# Binder edits at the edge strand of a DUF4262 domain

The target is a DUF4262 domain-containing protein from Sphingomonadaceae. Its binding site combines an exposed strand, helices on either side and nearby loops.

Target sequence: MRSMPVSALYTIGNARLGLPELLIIGNFAPPLMASVLNEVGRRMRQADQVPDRDIDIGGAFPIRPRLAGATSRSACTNQVGRFLGHEEYAVVQLLLPDPMGLYPGEAGCDPRYDVPRP

The starting design is a 66-residue minibinder: MKPTEFSLRSKSGREVIAYAQREDGHLFIIIYPEISRNLESSPAVRRERNRLANRVLDEVLREFGV

In silico complex, binder last:
Amino acid sequence: MRSMPVSALYTIGNARLGLPELLIIGNFAPPLMASVLNEVGRRMRQADQVPDRDIDIGGAFPIRPRLAGATSRSACTNQVGRFLGHEEYAVVQLLLPDPMGLYPGEAGCDPRYDVPRP
Amino acid sequence: MKPTEFSLRSKSGREVIAYAQREDGHLFIIIYPEISRNLESSPAVRRERNRLANRVLDEVLREFGV
């Protein structure tokens, strides 16, 4: 049985402002994930600061930023390098918790929400 | 202003969607390629996904004059 797919939505363009690109991995509806990326992205650009603390955008639980490793660039955000012409950028993954407020990697996190953290 | 949506679908049924908009003279894009849950893909799957995503990105850049 092959692995079930998820969507890897990510931003392209923030790196030209010296900011990380943002990444969500999950099975949520793409417009929902895109709205989270847009709102966090807007706040990040306005503050001119890398997200490094939980972000309350009005949901039941905060969005949790996580600096992603090199695997994110090779596995998820391949088109950023094409846009920039180089691979010198950072990726911040935005973690969305399960309905009980448990984030990917935490004990007891619902398997449907326990997405990869590249 | 609402983002402009772009999408392409391959013969195998894979779809890549992008949402693009300008903000303060800068282009911002959100793109979504499908990936496996464990991030592992065969070389053939990775090539198809990347070709499709590159085509979507190129369409965005053409539309926005970049």

The binder's third strand pairs with target residues V6 to I12. The following loop reaches the target's terminal segments, and the binder's helix lies against target N78, Q79, R82 and F83. All structures and binding outcomes here are computed, not measured. Each round edits the best design so far and is compared with it.

## The paired strand and the helix

Round 1 tests L27A+N50A. Binder L27, in the third strand, grazes target I12, G13 and F83, while N50, in the helix, rests on target N78. Carrying both edits, the binder is probably much weaker. The alanines lose F83 and N78, and the binder's loop gives up hydrogen bonds to target S3 and M4. Shortening L27 may loosen the packing between strand and helix, but its effect is not isolated.

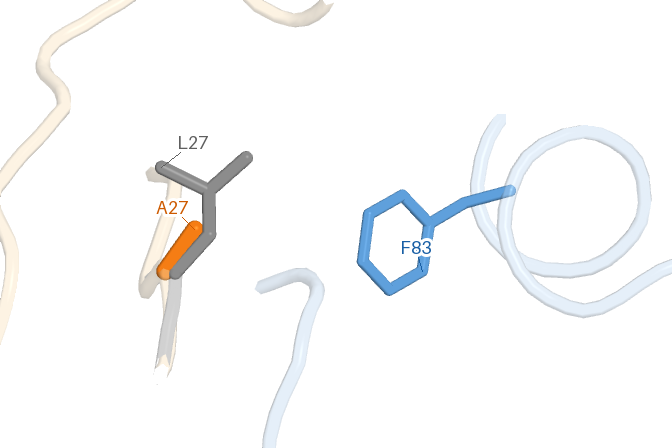
L27A beside target F83, with the old side chain gray, the new one orange and target residues blue. Each close-up shows one of several predicted models, with close polar atoms joined by dashes; the discussion ignores those that don't recur across predictions.

Round 2 tests I30Y+A53S. Binder I30, in the third strand, packs against target L9, A34 and L37, and helix residue A53 against target Q79. The pair sharply weakens predicted affinity. S53 retains Q79, whereas Y30 leaves L9 and A34 for target T11 and N38, hydrogen-bonding to the latter. The ring may fit this hydrophobic patch poorly, although the serine could also contribute.

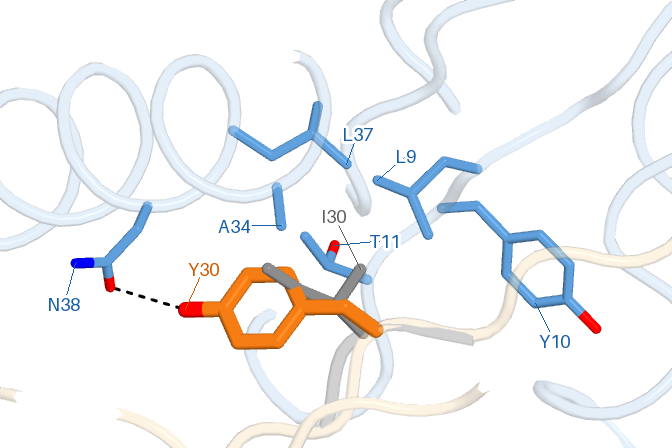
I30Y among target L9, T11, A34, L37 and N38.

Round 3 tests A53R alone, replacing the methyl group that meets target Q79. Applied to this binder, it yields a much looser predicted complex. R53 still touches Q79, and the loop's hydrogen bond to target S3 disappears. These contacts explain little, but a long, charged side chain may be hard to accommodate where the helices meet.

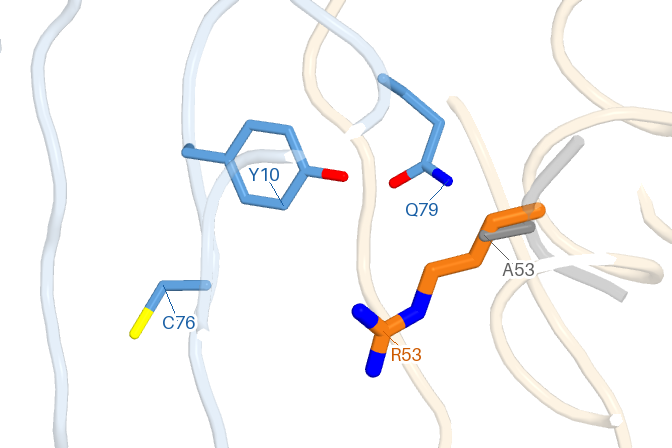
A53R near target Y10, C76 and Q79.

Round 4 tests I30K+D58V. Binder I30 occupies the hydrophobic patch, and helix residue D58 forms a salt bridge with target R82. With these edits, the binder is probably much weaker. K30 keeps the isoleucine's partners and hydrogen-bonds to target N38, while V58 has no steady contact. Either a partly buried charge or the missing salt bridge could be responsible.

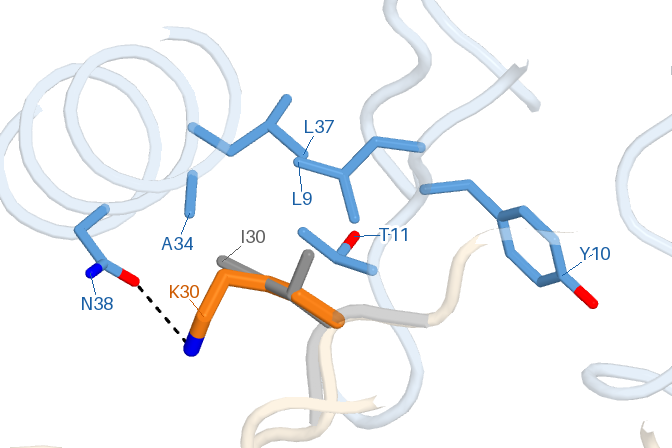
I30K among target L9, A34, L37 and N38.

## The strand's end and the loop

Round 5 tests Y32A+S36D. Binder Y32, in the third strand, lies against target S7, L9 and P30, and loop residue S36 only brushes target S3 to V6. The pair improves predicted affinity and is carried forward. A32 touches only L9, while D36 packs on target P5 and makes hydrogen bonds involving the backbone at V6 and S7. The pairing rearranges, with binder R37 replacing I35 as the backbone partner of V6. Less bulk may let this segment settle differently, but neither edit can be credited alone.

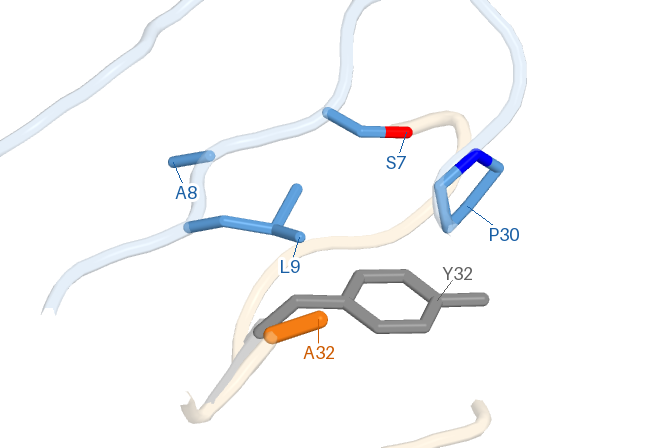
Y32A beside target S7, A8, L9 and P30.

Round 6 tests E34L, at a strand residue whose backbone now bonds to target A8. The edit yields a looser binder in the prediction. L34 packs on target S7, the A8 bond passes to binder P33, and D36 loses its bond to S7. Leucine appears to push the pairing back toward its starting arrangement.

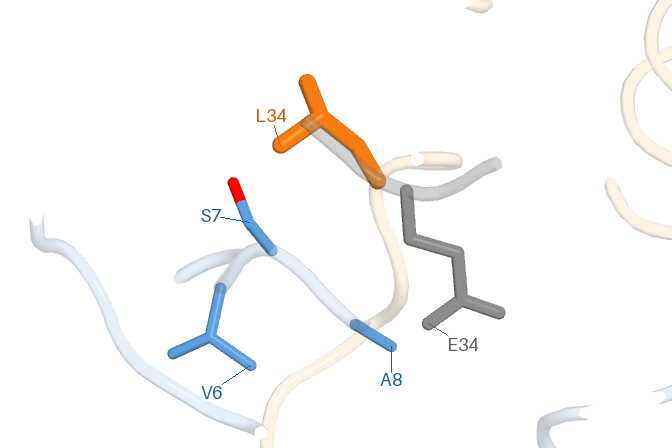
E34L alongside target V6, S7 and A8.

Round 7 tests L39V, at a loop residue that contacts target V6 and P116. Carrying it, the binder is probably no different in strength, and the edit is not kept. V39 packs on target R2 instead, suggesting that a smaller nonpolar side chain can find an alternative resting place.

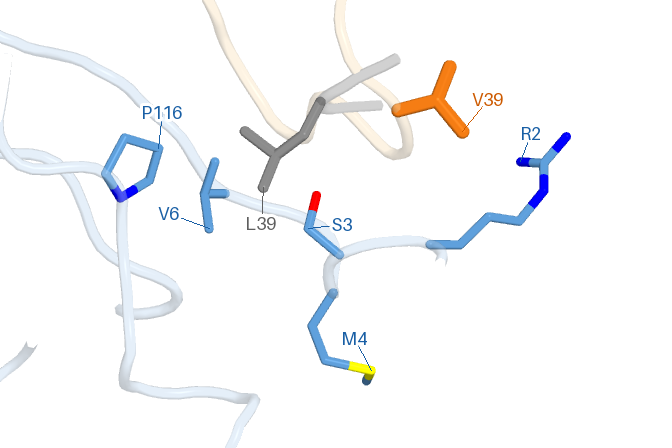
L39V near target R2, V6 and P116.

## The helix face, mid-strand and loop

Round 8 tests L57S. Binder L57, in the helix, packs against target Q79 and R82. The edit weakens predicted affinity. S57 hydrogen-bonds to Q79 and touches target F83 but loses R82. The new bond probably cannot replace leucine's nonpolar cover over these long side chains.

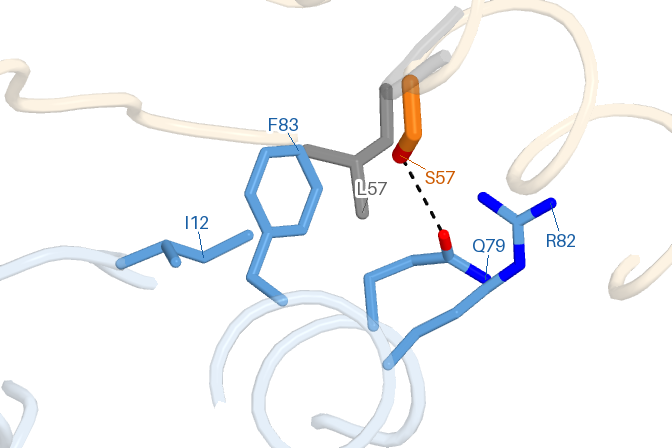
L57S facing target I12, Q79, R82 and F83.

Round 9 tests F28S+I29Y in the third strand. Binder F28 covers target G13, N14, L17 and R45, while I29 pairs with the backbone of target I12 and packs on I12 and F83. Together the edits yield a much looser modelled complex. The binder shifts, and S28 barely reaches target I12 and N38, although Y29 keeps the isoleucine's contacts. Lost packing at 28 or crowding at 29 could explain the result.

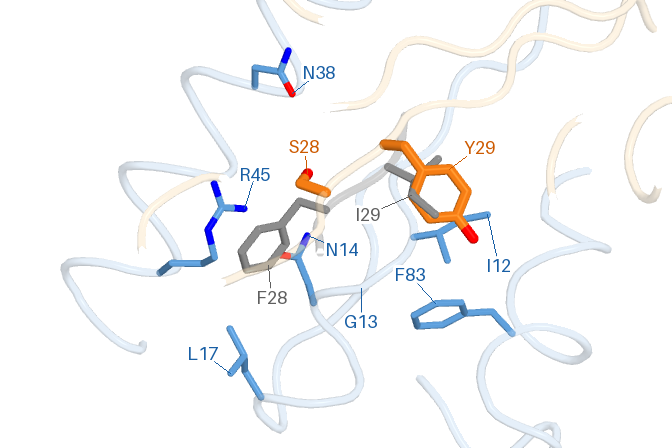
F28S+I29Y with target I12, G13, N14, L17, R45 and F83.

Round 10 tests L39N, returning to the loop leucine that meets target V6 and P116. With asparagine there, the binder is probably weaker. N39 makes no steady contact, and binder D36 and R37 lose their bonds to target S7 and V6. Since valine is tolerated, nonpolar character seems to help hold this loop in place.

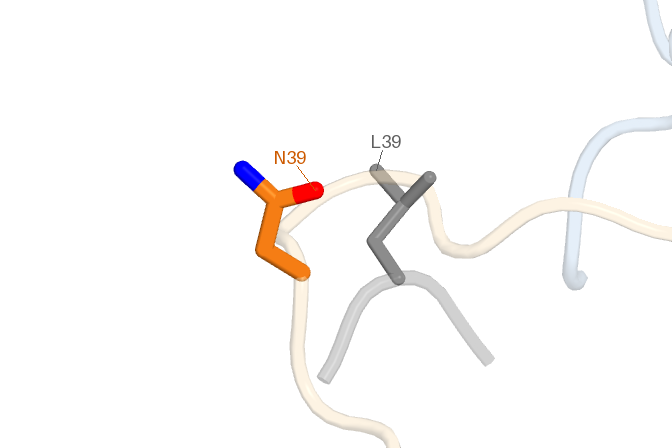
L39N, with the old binder laid onto the new pose and no target residue close enough to draw.

## The strand beside target A8 and G13

Round 11 tests P33F. Binder P33 sits in the paired strand, against target Y10. The edit improves predicted affinity and joins Y32A+S36D in the best design so far. F33 packs on target A8, Y10 and C76 and forms a backbone hydrogen bond with A8, while binder I35 pairs with target V6 again. Replacing proline supplies a backbone NH and a larger hydrophobic side chain, both of which plausibly suit this strand.

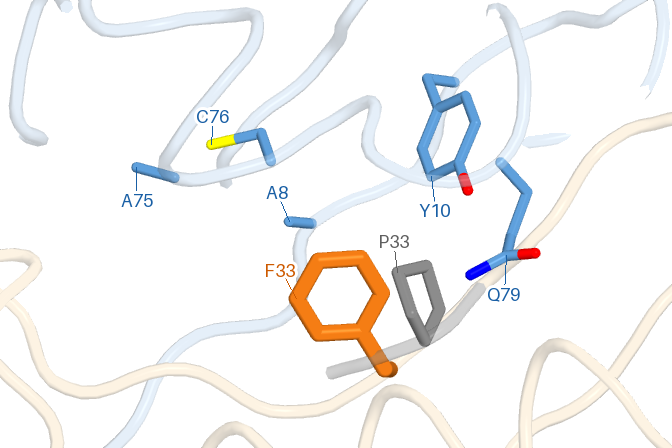
P33F among target A8, Y10, C76 and Q79.

Round 12 tests F28T, removing the ring that covers target G13, N14, L17 and R45. It yields a binder predicted to be equivalent and is not retained. T28 only skims target I12, N38 and R45, while binder H26 gains contact with G13. The ring thus seems dispensable. This points toward I29Y in round 9, although the replacement at 28 and the background both differ.

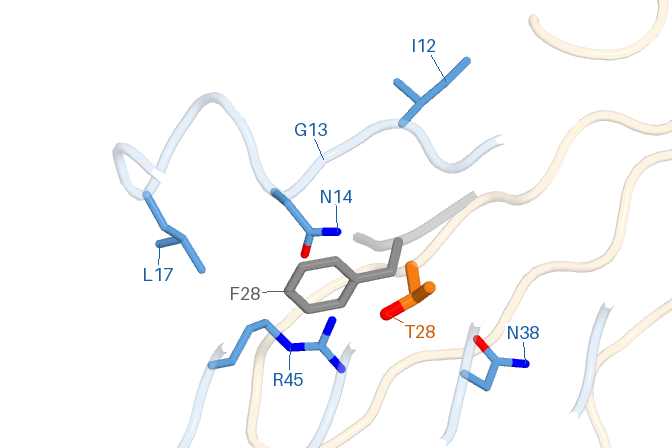
F28T near target I12, G13, N14, L17, N38 and R45.

## The surroundings of target C76 to F83

Round 13 tests Q21N+L61W. Binder Q21, in the second strand, barely reaches target N38, and helix residue L61 packs on target F83. Carrying the pair, the binder is probably about as strong as before, and neither edit is kept. Both new residues keep the same partners, so the larger tryptophan seems to find nothing more to grip.

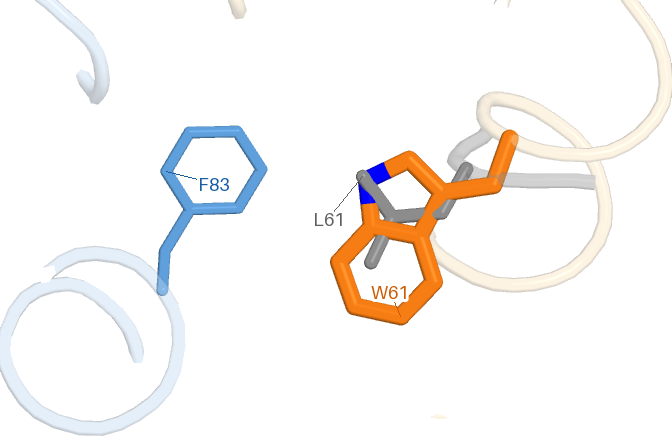
L61W beside target F83.

Round 14 tests F33I, at the strand residue that contacts target A8, Y10 and C76. Predicted affinity stays about the same, and F33 remains. I33 loses Y10 but keeps the A8 backbone bond and the packing on A8 and C76. The gain over proline therefore seems not to require an aromatic ring.

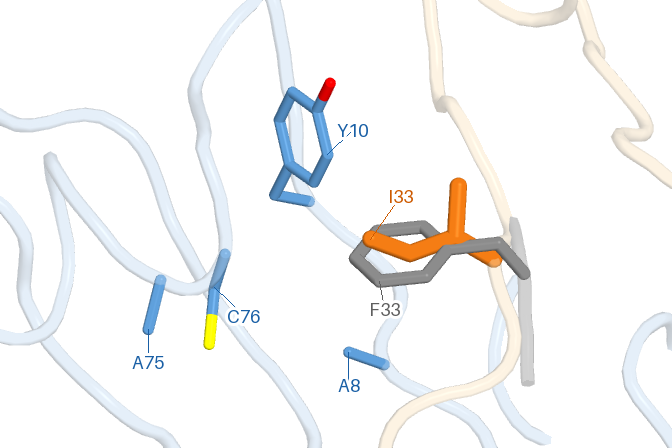
F33I among target A8, Y10, A75 and C76.

Round 15 tests L57F, at the helix leucine that now rests on target R82. The resulting binder is predicted to be equivalent, so L57 stays. F57 reaches target I12, Q79, R82 and F83, but binder A53 loses Q79 and N54 loses a bond to R82. The wider coverage may be offset by displaced neighbours.

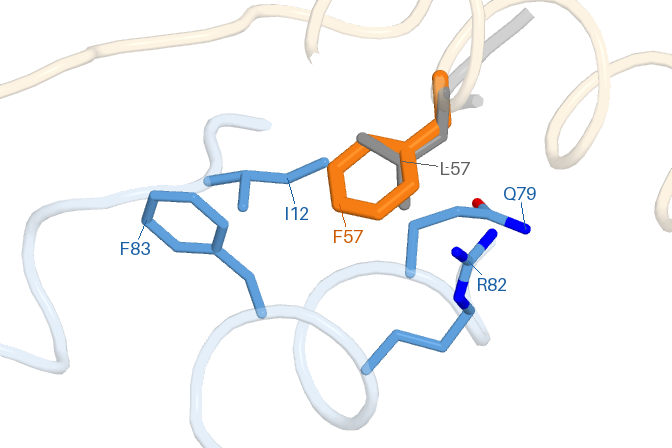
L57F facing target I12, Q79, R82 and F83.

Round 16 tests N50S, at the helix residue that rests on target N78. With serine there, the binder is probably no different, and the edit is not kept. S50 leaves N78 and only grazes target Q79. The N78 contact appears expendable, making L27A the likelier, though unconfirmed, cause of the loss in round 1.

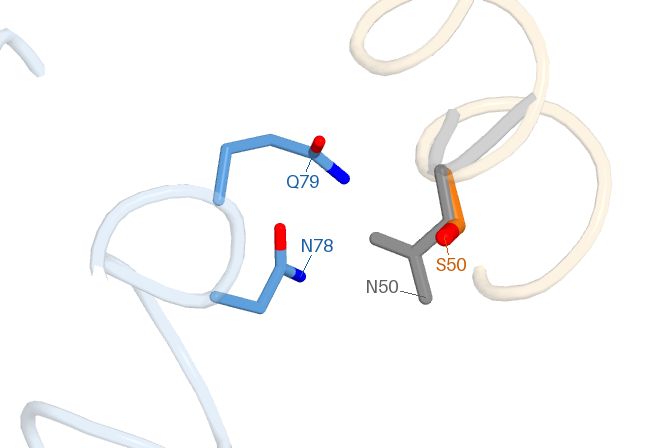
N50S near target N78 and Q79.

## What the target favors

The best design overall carries Y32A+S36D+P33F. Its interface is modelled with confidence, and it is predicted to bind much better than the starting design.

Final sequence: MKPTEFSLRSKSGREVIAYAQREDGHLFIIIAFEIDRNLESSPAVRRERNRLANRVLDEVLREFGV

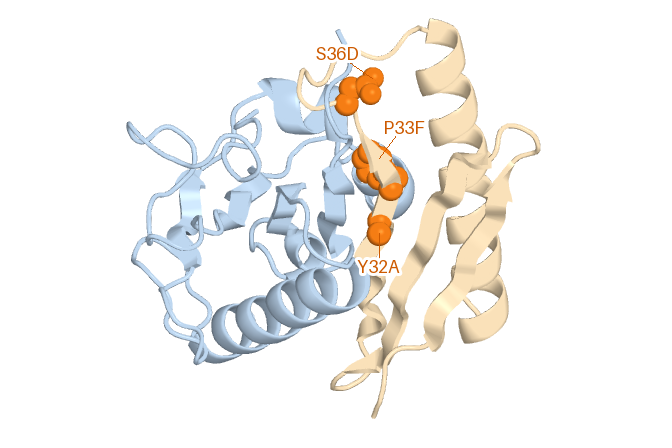
The whole final complex, with the target pale blue, the binder pale orange and side chains that differ from the start as orange spheres.

The predictions favor a continuous paired strand, with binder residues 29, 31, 33 and 35 bonding to the backbone of target I12, Y10, A8 and V6. Position 33 does best with a hydrophobic residue other than proline, either phenylalanine or isoleucine. Alanine at 32 and aspartate at 36 are favored as a pair, and glutamate is preferred to leucine at 34. In the loop, position 39 needs a nonpolar side chain such as leucine or valine.

Along the binder's helix, the predictions favor alanine over arginine at 53 and a substantial hydrophobic residue over serine at 57. Binder L27, I29, I30 and D58 are prudent to retain, although each was changed only alongside another edit. Positions 21, 28, 50 and 61 tolerate the replacements in rounds 12, 13 and 16 without predicted gain. Trading hydrophobic packing for a side-chain hydrogen bond is best avoided, as is assuming that a larger residue with more contacts will improve predicted binding.